Biochemist: The target is a predicted enzyme related to lactoylglutathione lyase, from Pseudomonadota, and the binder is a nanobody.

Target sequence: MSQHEKLNYVEFGSTDLSATKAFFKAVFGWTFTDYGDQYTAFENQGLDGGFYQSDKVNTVENGGALLVLYSDSLAMTYDKVVNNGGTIVQDTFEFPGGYRFHFTEPSGNEFAVWSKTNS

Starting nanobody: EVQVVESGGGLVQPGGSLRLSCAASGFPSSKRVLLMAWYRQAPGNQHERVAIIFMFGAIDYRDSVKGRFTISRDNAKNTGYLQMNSLKSEDTAVYYCATILVNEENPGDWSEYWGQGTQVTVSS

Predicted structure:
Amino acid sequence: MSQHEKLNYVEFGSTDLSATKAFFKAVFGWTFTDYGDQYTAFENQGLDGGFYQSDKVNTVENGGALLVLYSDSLAMTYDKVVNNGGTIVQDTFEFPGGYRFHFTEPSGNEFAVWSKTNS
Amino acid sequence: EVQVVESGGGLVQPGGSLRLSCAASGFPSSKRVLLMAWYRQAPGNQHERVAIIFMFGAIDYRDSVKGRFTISRDNAKNTGYLQMNSLKSEDTAVYYCATILVNEENPGDWSEYWGQGTQVTVSS
């Protein structure tokens, strides 16, 4: 349910919508509603959001916001990312709250995953 | 009936400007224009996406027009615009507007409509 003046929706460009959808379905179990061949939407993944066909993608290097997913098992999620067309761009590192790695999905959008443990 | 109508094409010299309009009409108030896109096609070629604007404000441009073309939309009028500046001979084409209409109560219920095209000719 939308709440007044809270973050509510997120959008990303994707160079290959089919590849992006396949990645998020396989790694994180996301589902999508397609609006023609230029836009696809997802719901209930902490936020609702969408991917649109573009040559521009979101990376930390380009000043984009970093979206961070949580995992109970960082190692299992890491393997799923690598095995489903993701690319590790910062390998697992420790921070005061746990462990984190950064990846790009097949189109090049950068995300991170964190967990309390490195297992 | 749903209609998508382009206007604003014409003949212009290199370096000149044109403003194209795309008006969408003929649909019930329960539907919204999710996106408007401009495509162009020169004779014998495949169409190519030039610019797209989404209902929520995201915009994307083909690299060859970035910095020269500006897309915008007026949601109250269901009309989109393509301001084309610094036109080059390679911009000569028929320009088509494509729209996606969605039902606000059922986003999976969508439909795509295209206009008939408007000719843009850049020639000295």

How does it sit, numbering each chain sequentially rather than by an antibody scheme?

Structural biologist: The structures and the direction of every binding change are computed, with no measurement to confirm them. The nanobody's L34 in CDR1 and V102, P107 and W110 in CDR3 gather around target Y35. In CDR2, I52 meets target Q38, F54 lies against target Y39 and Y52, and D60 hydrogen-bonds to target S54. Framework R49 bonds to target Q38 and the backbone of Q53.

Biochemist: What happens with D60H/P107I?

Structural biologist: It is disfavored by the calculation. Originally, D60 bonds to target S54 and P107 rests on target Y35. The variant cannot be placed reliably, so its contacts are unknown, and neither replacement can be blamed alone.

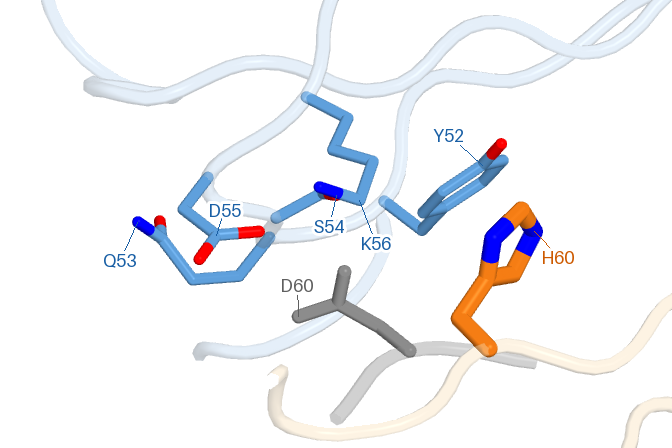
D60H, with the old side chain gray, the new one orange, and target residues Y52 through K56 blue. Throughout, dashed lines are the polar contacts of just the one model drawn; the discussion ignores those that don't recur across predictions.

Biochemist: And I52L, in CDR2?

Structural biologist: A predicted loss against the start. Isoleucine leans on target Q38, while the leucine variant has no dependable placement. These side chains are isomers, so branching close to the backbone may matter here.

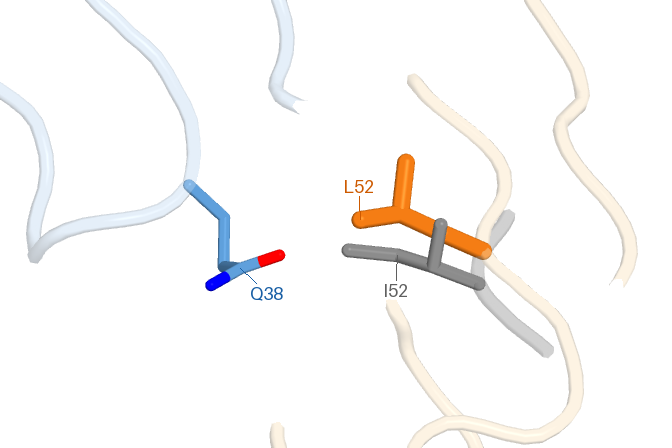
I52L beside target Q38.

Biochemist: What about F56L, in the same loop?

Structural biologist: The predicted effect is neutral, so the start stays. Phenylalanine touches target E11 and leucine touches target Y9 instead, perhaps an even trade.

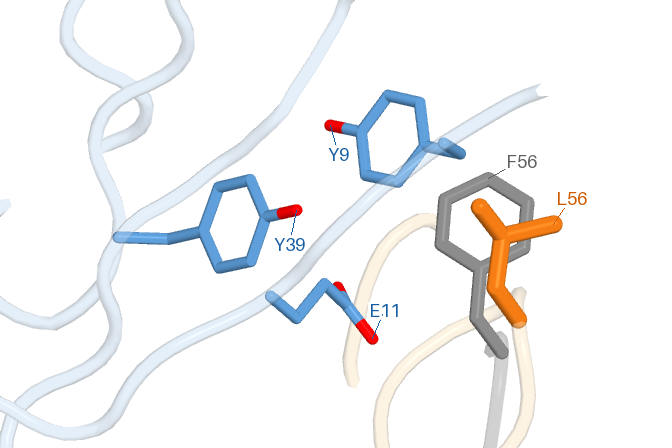
F56L with target Y9, E11 and Y39.

Biochemist: How does its neighbor M55Q fare?

Structural biologist: It gives a large predicted gain and becomes the best design so far. Methionine has no steady partner, whereas glutamine hydrogen-bonds to target E11 and Y39. Its amide can both donate and accept, which plausibly suits a carboxylate and a tyrosine hydroxyl. Binder F54 also picks up target Q38.

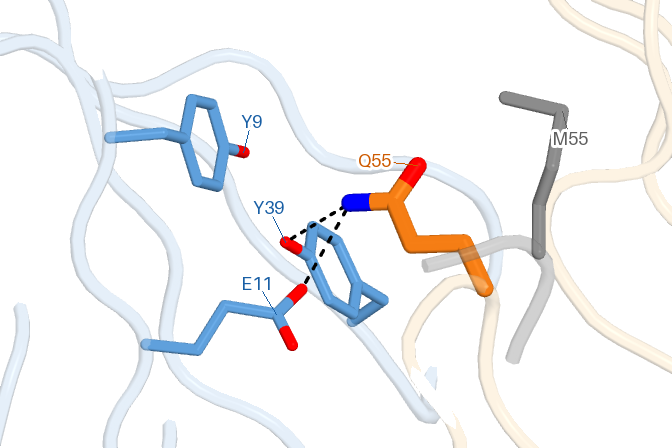
M55Q with target Y9, E11 and Y39.

Biochemist: Keeping Q55, what does A58W do?

Structural biologist: The predicted effect is strongly negative. This CDR2 alanine sits against target Y52. Tryptophan keeps that contact, adds a hydrogen bond to it and reaches target K56, so the contacts don't explain the loss. The ring may be too bulky to fit comfortably.

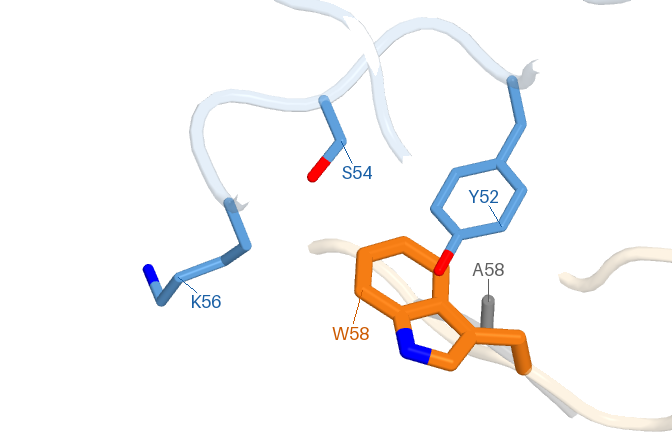
A58W with target Y52, S54 and K56.

Biochemist: And F54V/Q55Y?

Structural biologist: That pair is a predicted loss. F54 spans target Q38, Y39 and Y52, of which valine retains only Y39. Tyrosine at 55 gives up glutamine's hydrogen bonds and finds no steady partner. Neighboring contacts rearrange too, and either replacement could be responsible.

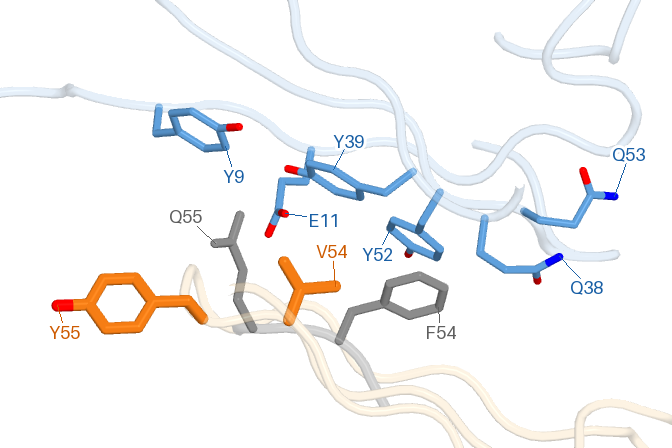
F54V/Q55Y with target residues including E11, Q38, Y39 and Y52.

Biochemist: What about Q55K alone?

Structural biologist: The calculation strongly disfavors it. The bonds to target E11 and Y39 vanish, and binder I52 and F54 lose target Q38. Lysine makes no lasting contact despite the nearby glutamate, suggesting that hydrogen-bond geometry counts for more here than opposite charge.

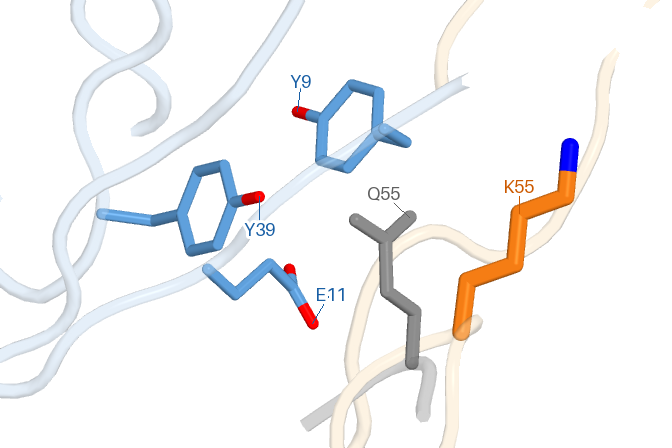
Q55K with target Y9, E11 and Y39.

Biochemist: And F56L, now with Q55 present?

Structural biologist: Here it is a large predicted loss. F56 covers target Y9 and E11, leucine keeps only E11, and binder Q55 loses its hydrogen bonds. The same replacement is neutral beside methionine, so the ring may help position the glutamine.

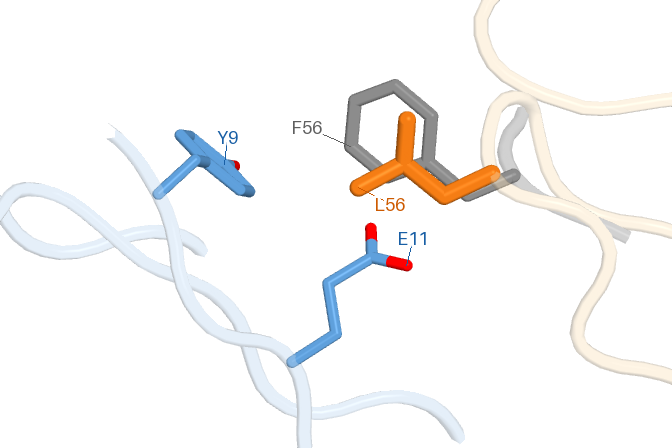
F56L with target Y9 and E11.

Biochemist: What does G108K do in CDR3?

Structural biologist: It is favored by the calculation and joins Q55 in the best design so far. Glycine has no steady contact, and lysine only grazes target T33. Elsewhere, binder D60 gains a bond to the backbone of target D55. The benefit may be indirect, since lysine's own contact explains little.

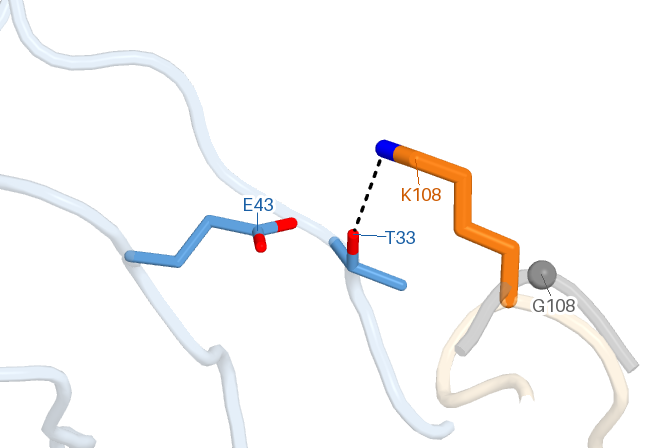
G108K with target T33 and E43.

Biochemist: How about F56W/I100Y?

Structural biologist: A large predicted loss. Beforehand, F56 lies against target Y9 and E11, and I100 in CDR3 against target Y35. Afterward, no reliable arrangement emerges. Both replacements add bulk, so crowding at either site is possible.

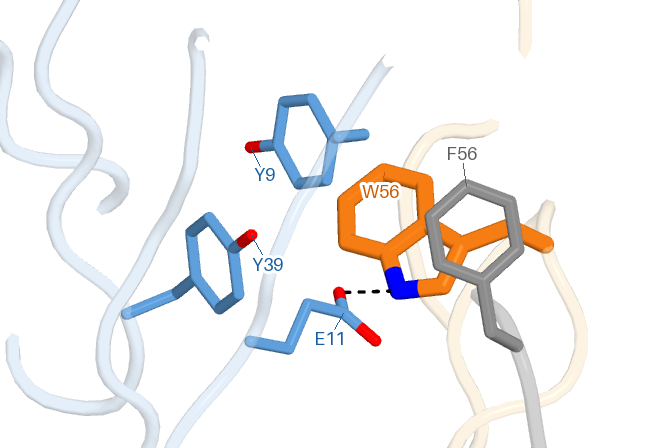
F56W with target Y9, E11 and Y39.

Biochemist: And L34D/D60S?

Structural biologist: The predicted effect is strongly negative, and the variant's placement is uncertain. L34 nestles against target Y35 and Y39, where a carboxylate would probably be costly to bury. Serine may also be too short to keep D60's bonds to target S54 and the D55 backbone. The pair doesn't separate these explanations.

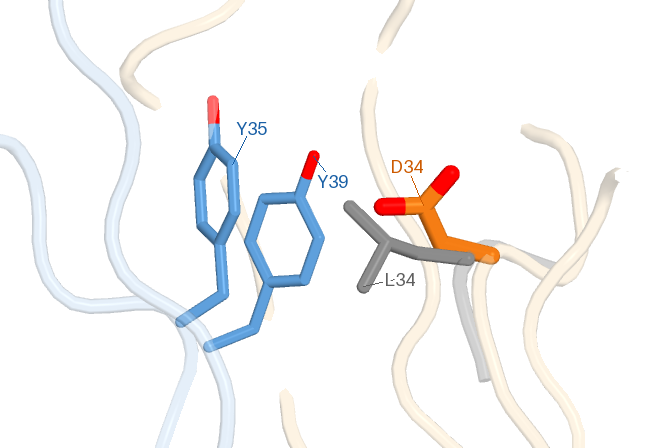
L34D, with the variant laid onto the earlier design's pose, beside target Y35 and Y39.

Biochemist: What about L34M?

Structural biologist: No real predicted change, so leucine stays. Methionine meets the same target tyrosines, although binder D60 loses its bond to the target D55 backbone. A similarly sized nonpolar side chain seems to serve.

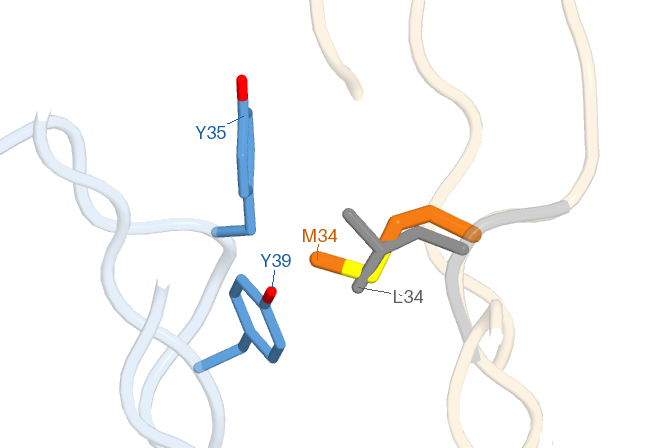
L34M with target Y35 and Y39.

Biochemist: And next door in CDR1, L35W?

Structural biologist: The predicted effect is positive, and W35 is carried forward with Q55 and K108. Leucine merely brushes target Q38 and Y39. Tryptophan rests against target Q38 and hydrogen-bonds to the backbone of target Y35, so its broad ring and NH donor both appear useful. The nanobody's own framework Y39 also gains a bond to target Q38.

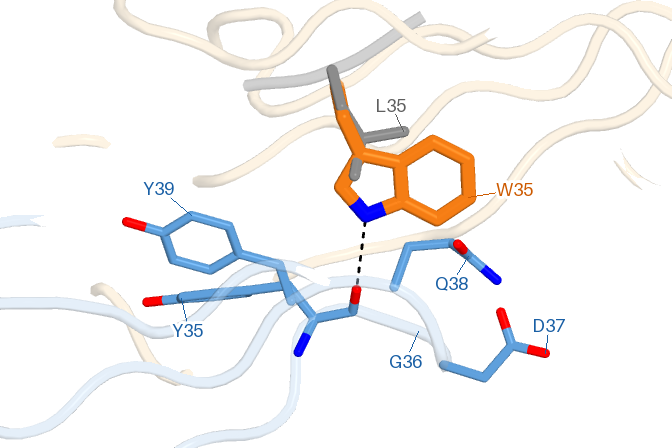
L35W with target Y35 through Y39.

Biochemist: What comes of P107G?

Structural biologist: The calculation is indifferent, and proline stays. By now, position 107 bonds to target Y35 through its own backbone, which glycine does too. Binder K108 adds a bond to target T33 without evident net benefit.

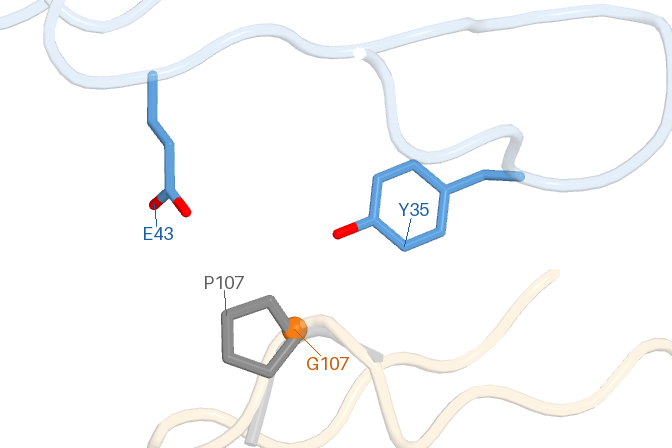
P107G with target Y35 and E43.

Biochemist: And F56Y/D60E?

Structural biologist: The predicted effect is about nil, so neither is kept. Tyrosine preserves the contacts with target Y9 and E11. Glutamate retains the bond to target S54 and forms a salt bridge with target K56, but also approaches target D55. Attraction and repulsion may cancel.

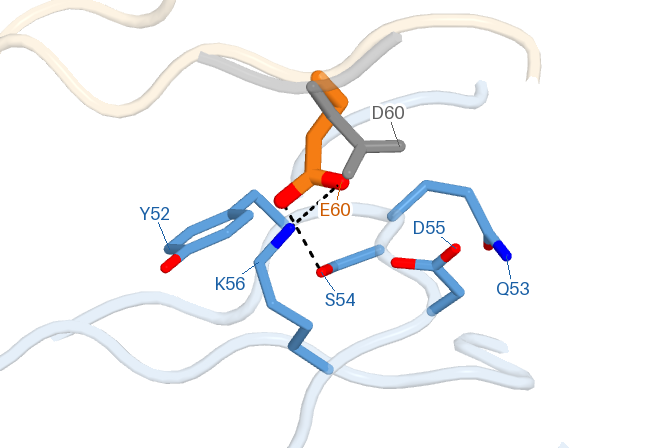
D60E with target Y52 through K56.

Biochemist: How does W35M/F54R do?

Structural biologist: It is strongly disfavored by the calculation, with no trustworthy model of the complex. Methionine cannot supply W35's bond to the target Y35 backbone, and arginine puts a charge where F54 fits against target Q38, Y39 and Y52. Either could account for the result.

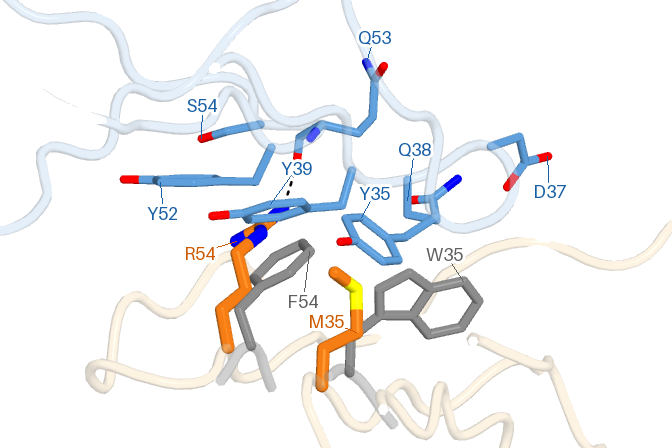
W35M/F54R with target residues including Y35, Q38, Y39 and Y52.

Biochemist: What about L34Y/W110T?

Structural biologist: The predicted effect is negative. Tyrosine keeps leucine's partners, target Y35 and Y39. W110 covers target D34, Y35 and G36 and bonds to the D34 backbone, while threonine touches only Y35. That points toward the missing tryptophan, though other contacts shift and neither replacement appears alone.

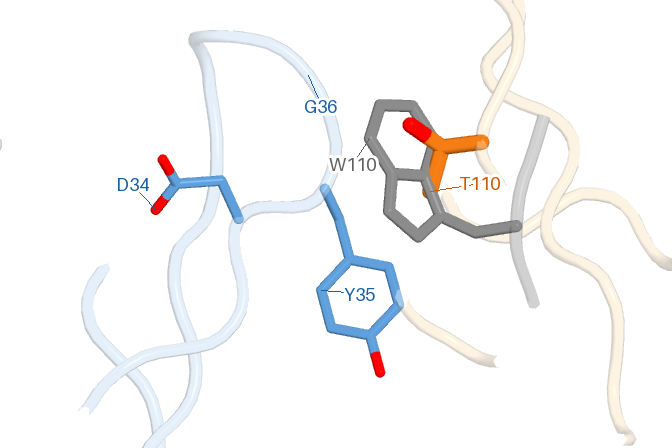
W110T with target D34, Y35 and G36.

Biochemist: And A58I/P107M?

Structural biologist: A predicted gain, making this the best design so far. Isoleucine keeps alanine's contact with target Y52 and extends to target E11. Methionine retains the backbone bond to target Y35 and also lies against that residue. The added packing, from either or both, may outweigh what is lost, including Q55's bond to target Y39 and F56's contact with target E11.

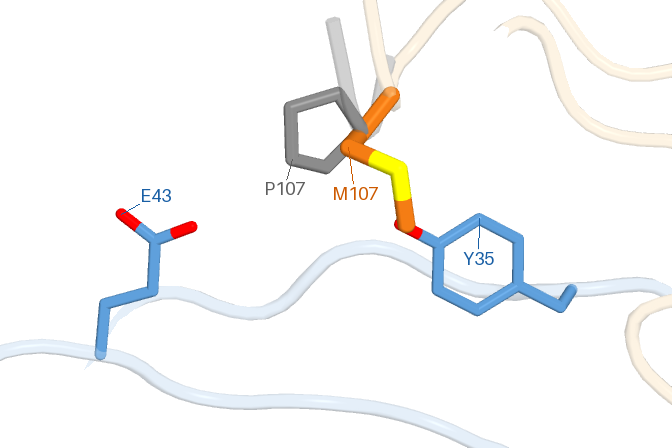
P107M with target Y35 and E43.

Biochemist: Which design is best overall?

Structural biologist: The one carrying L35W/M55Q/A58I/P107M/G108K, a large predicted gain over the start, with a confidently modelled interface.

Its sequence: EVQVVESGGGLVQPGGSLRLSCAASGFPSSKRVLWMAWYRQAPGNQHERVAIIFQFGIIDYRDSVKGRFTISRDNAKNTGYLQMNSLKSEDTAVYYCATILVNEENMKDWSEYWGQGTQVTVSS

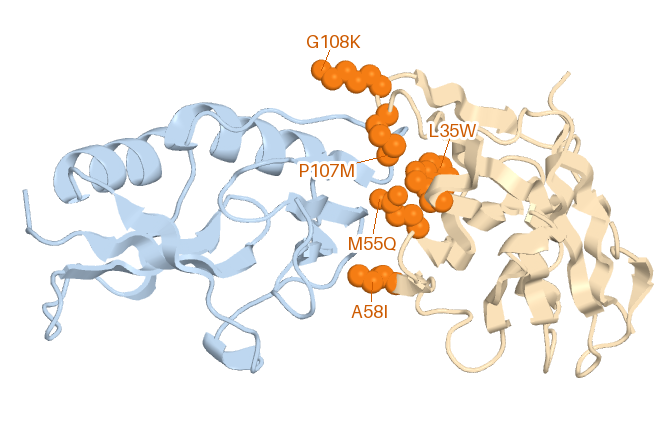
The whole final complex, with the target pale blue, the binder pale orange, and side chains that differ from the start as orange spheres.

Biochemist: So what does this target want from a binder?

Structural biologist: The predictions favor nonpolar side chains around target Y35, supplied by binder L34, I100, V102 and M107, with tryptophans at 35 and 110 bonding to that target loop's backbone. Across target Q38, Y39 and Y52, they favor packing by binder I52, F54 and a moderately sized residue at 58, supported by framework hydrogen bonds. An acidic residue at 60 suits target S54, and lysine is preferred to glycine at 108 for unclear reasons. Near target Y9 and E11, they favor glutamine at 55 beside phenylalanine or perhaps tyrosine at 56, although glutamine's hydrogen bonds do not persist in the final model.

The calculation argues against leucine at binder position 52, lysine at 55, leucine at 56 beside Q55, and tryptophan at 58. Less certainly, because the evidence comes from paired replacements, it also disfavors charge at 34 or 54 and small side chains at 54 or 110.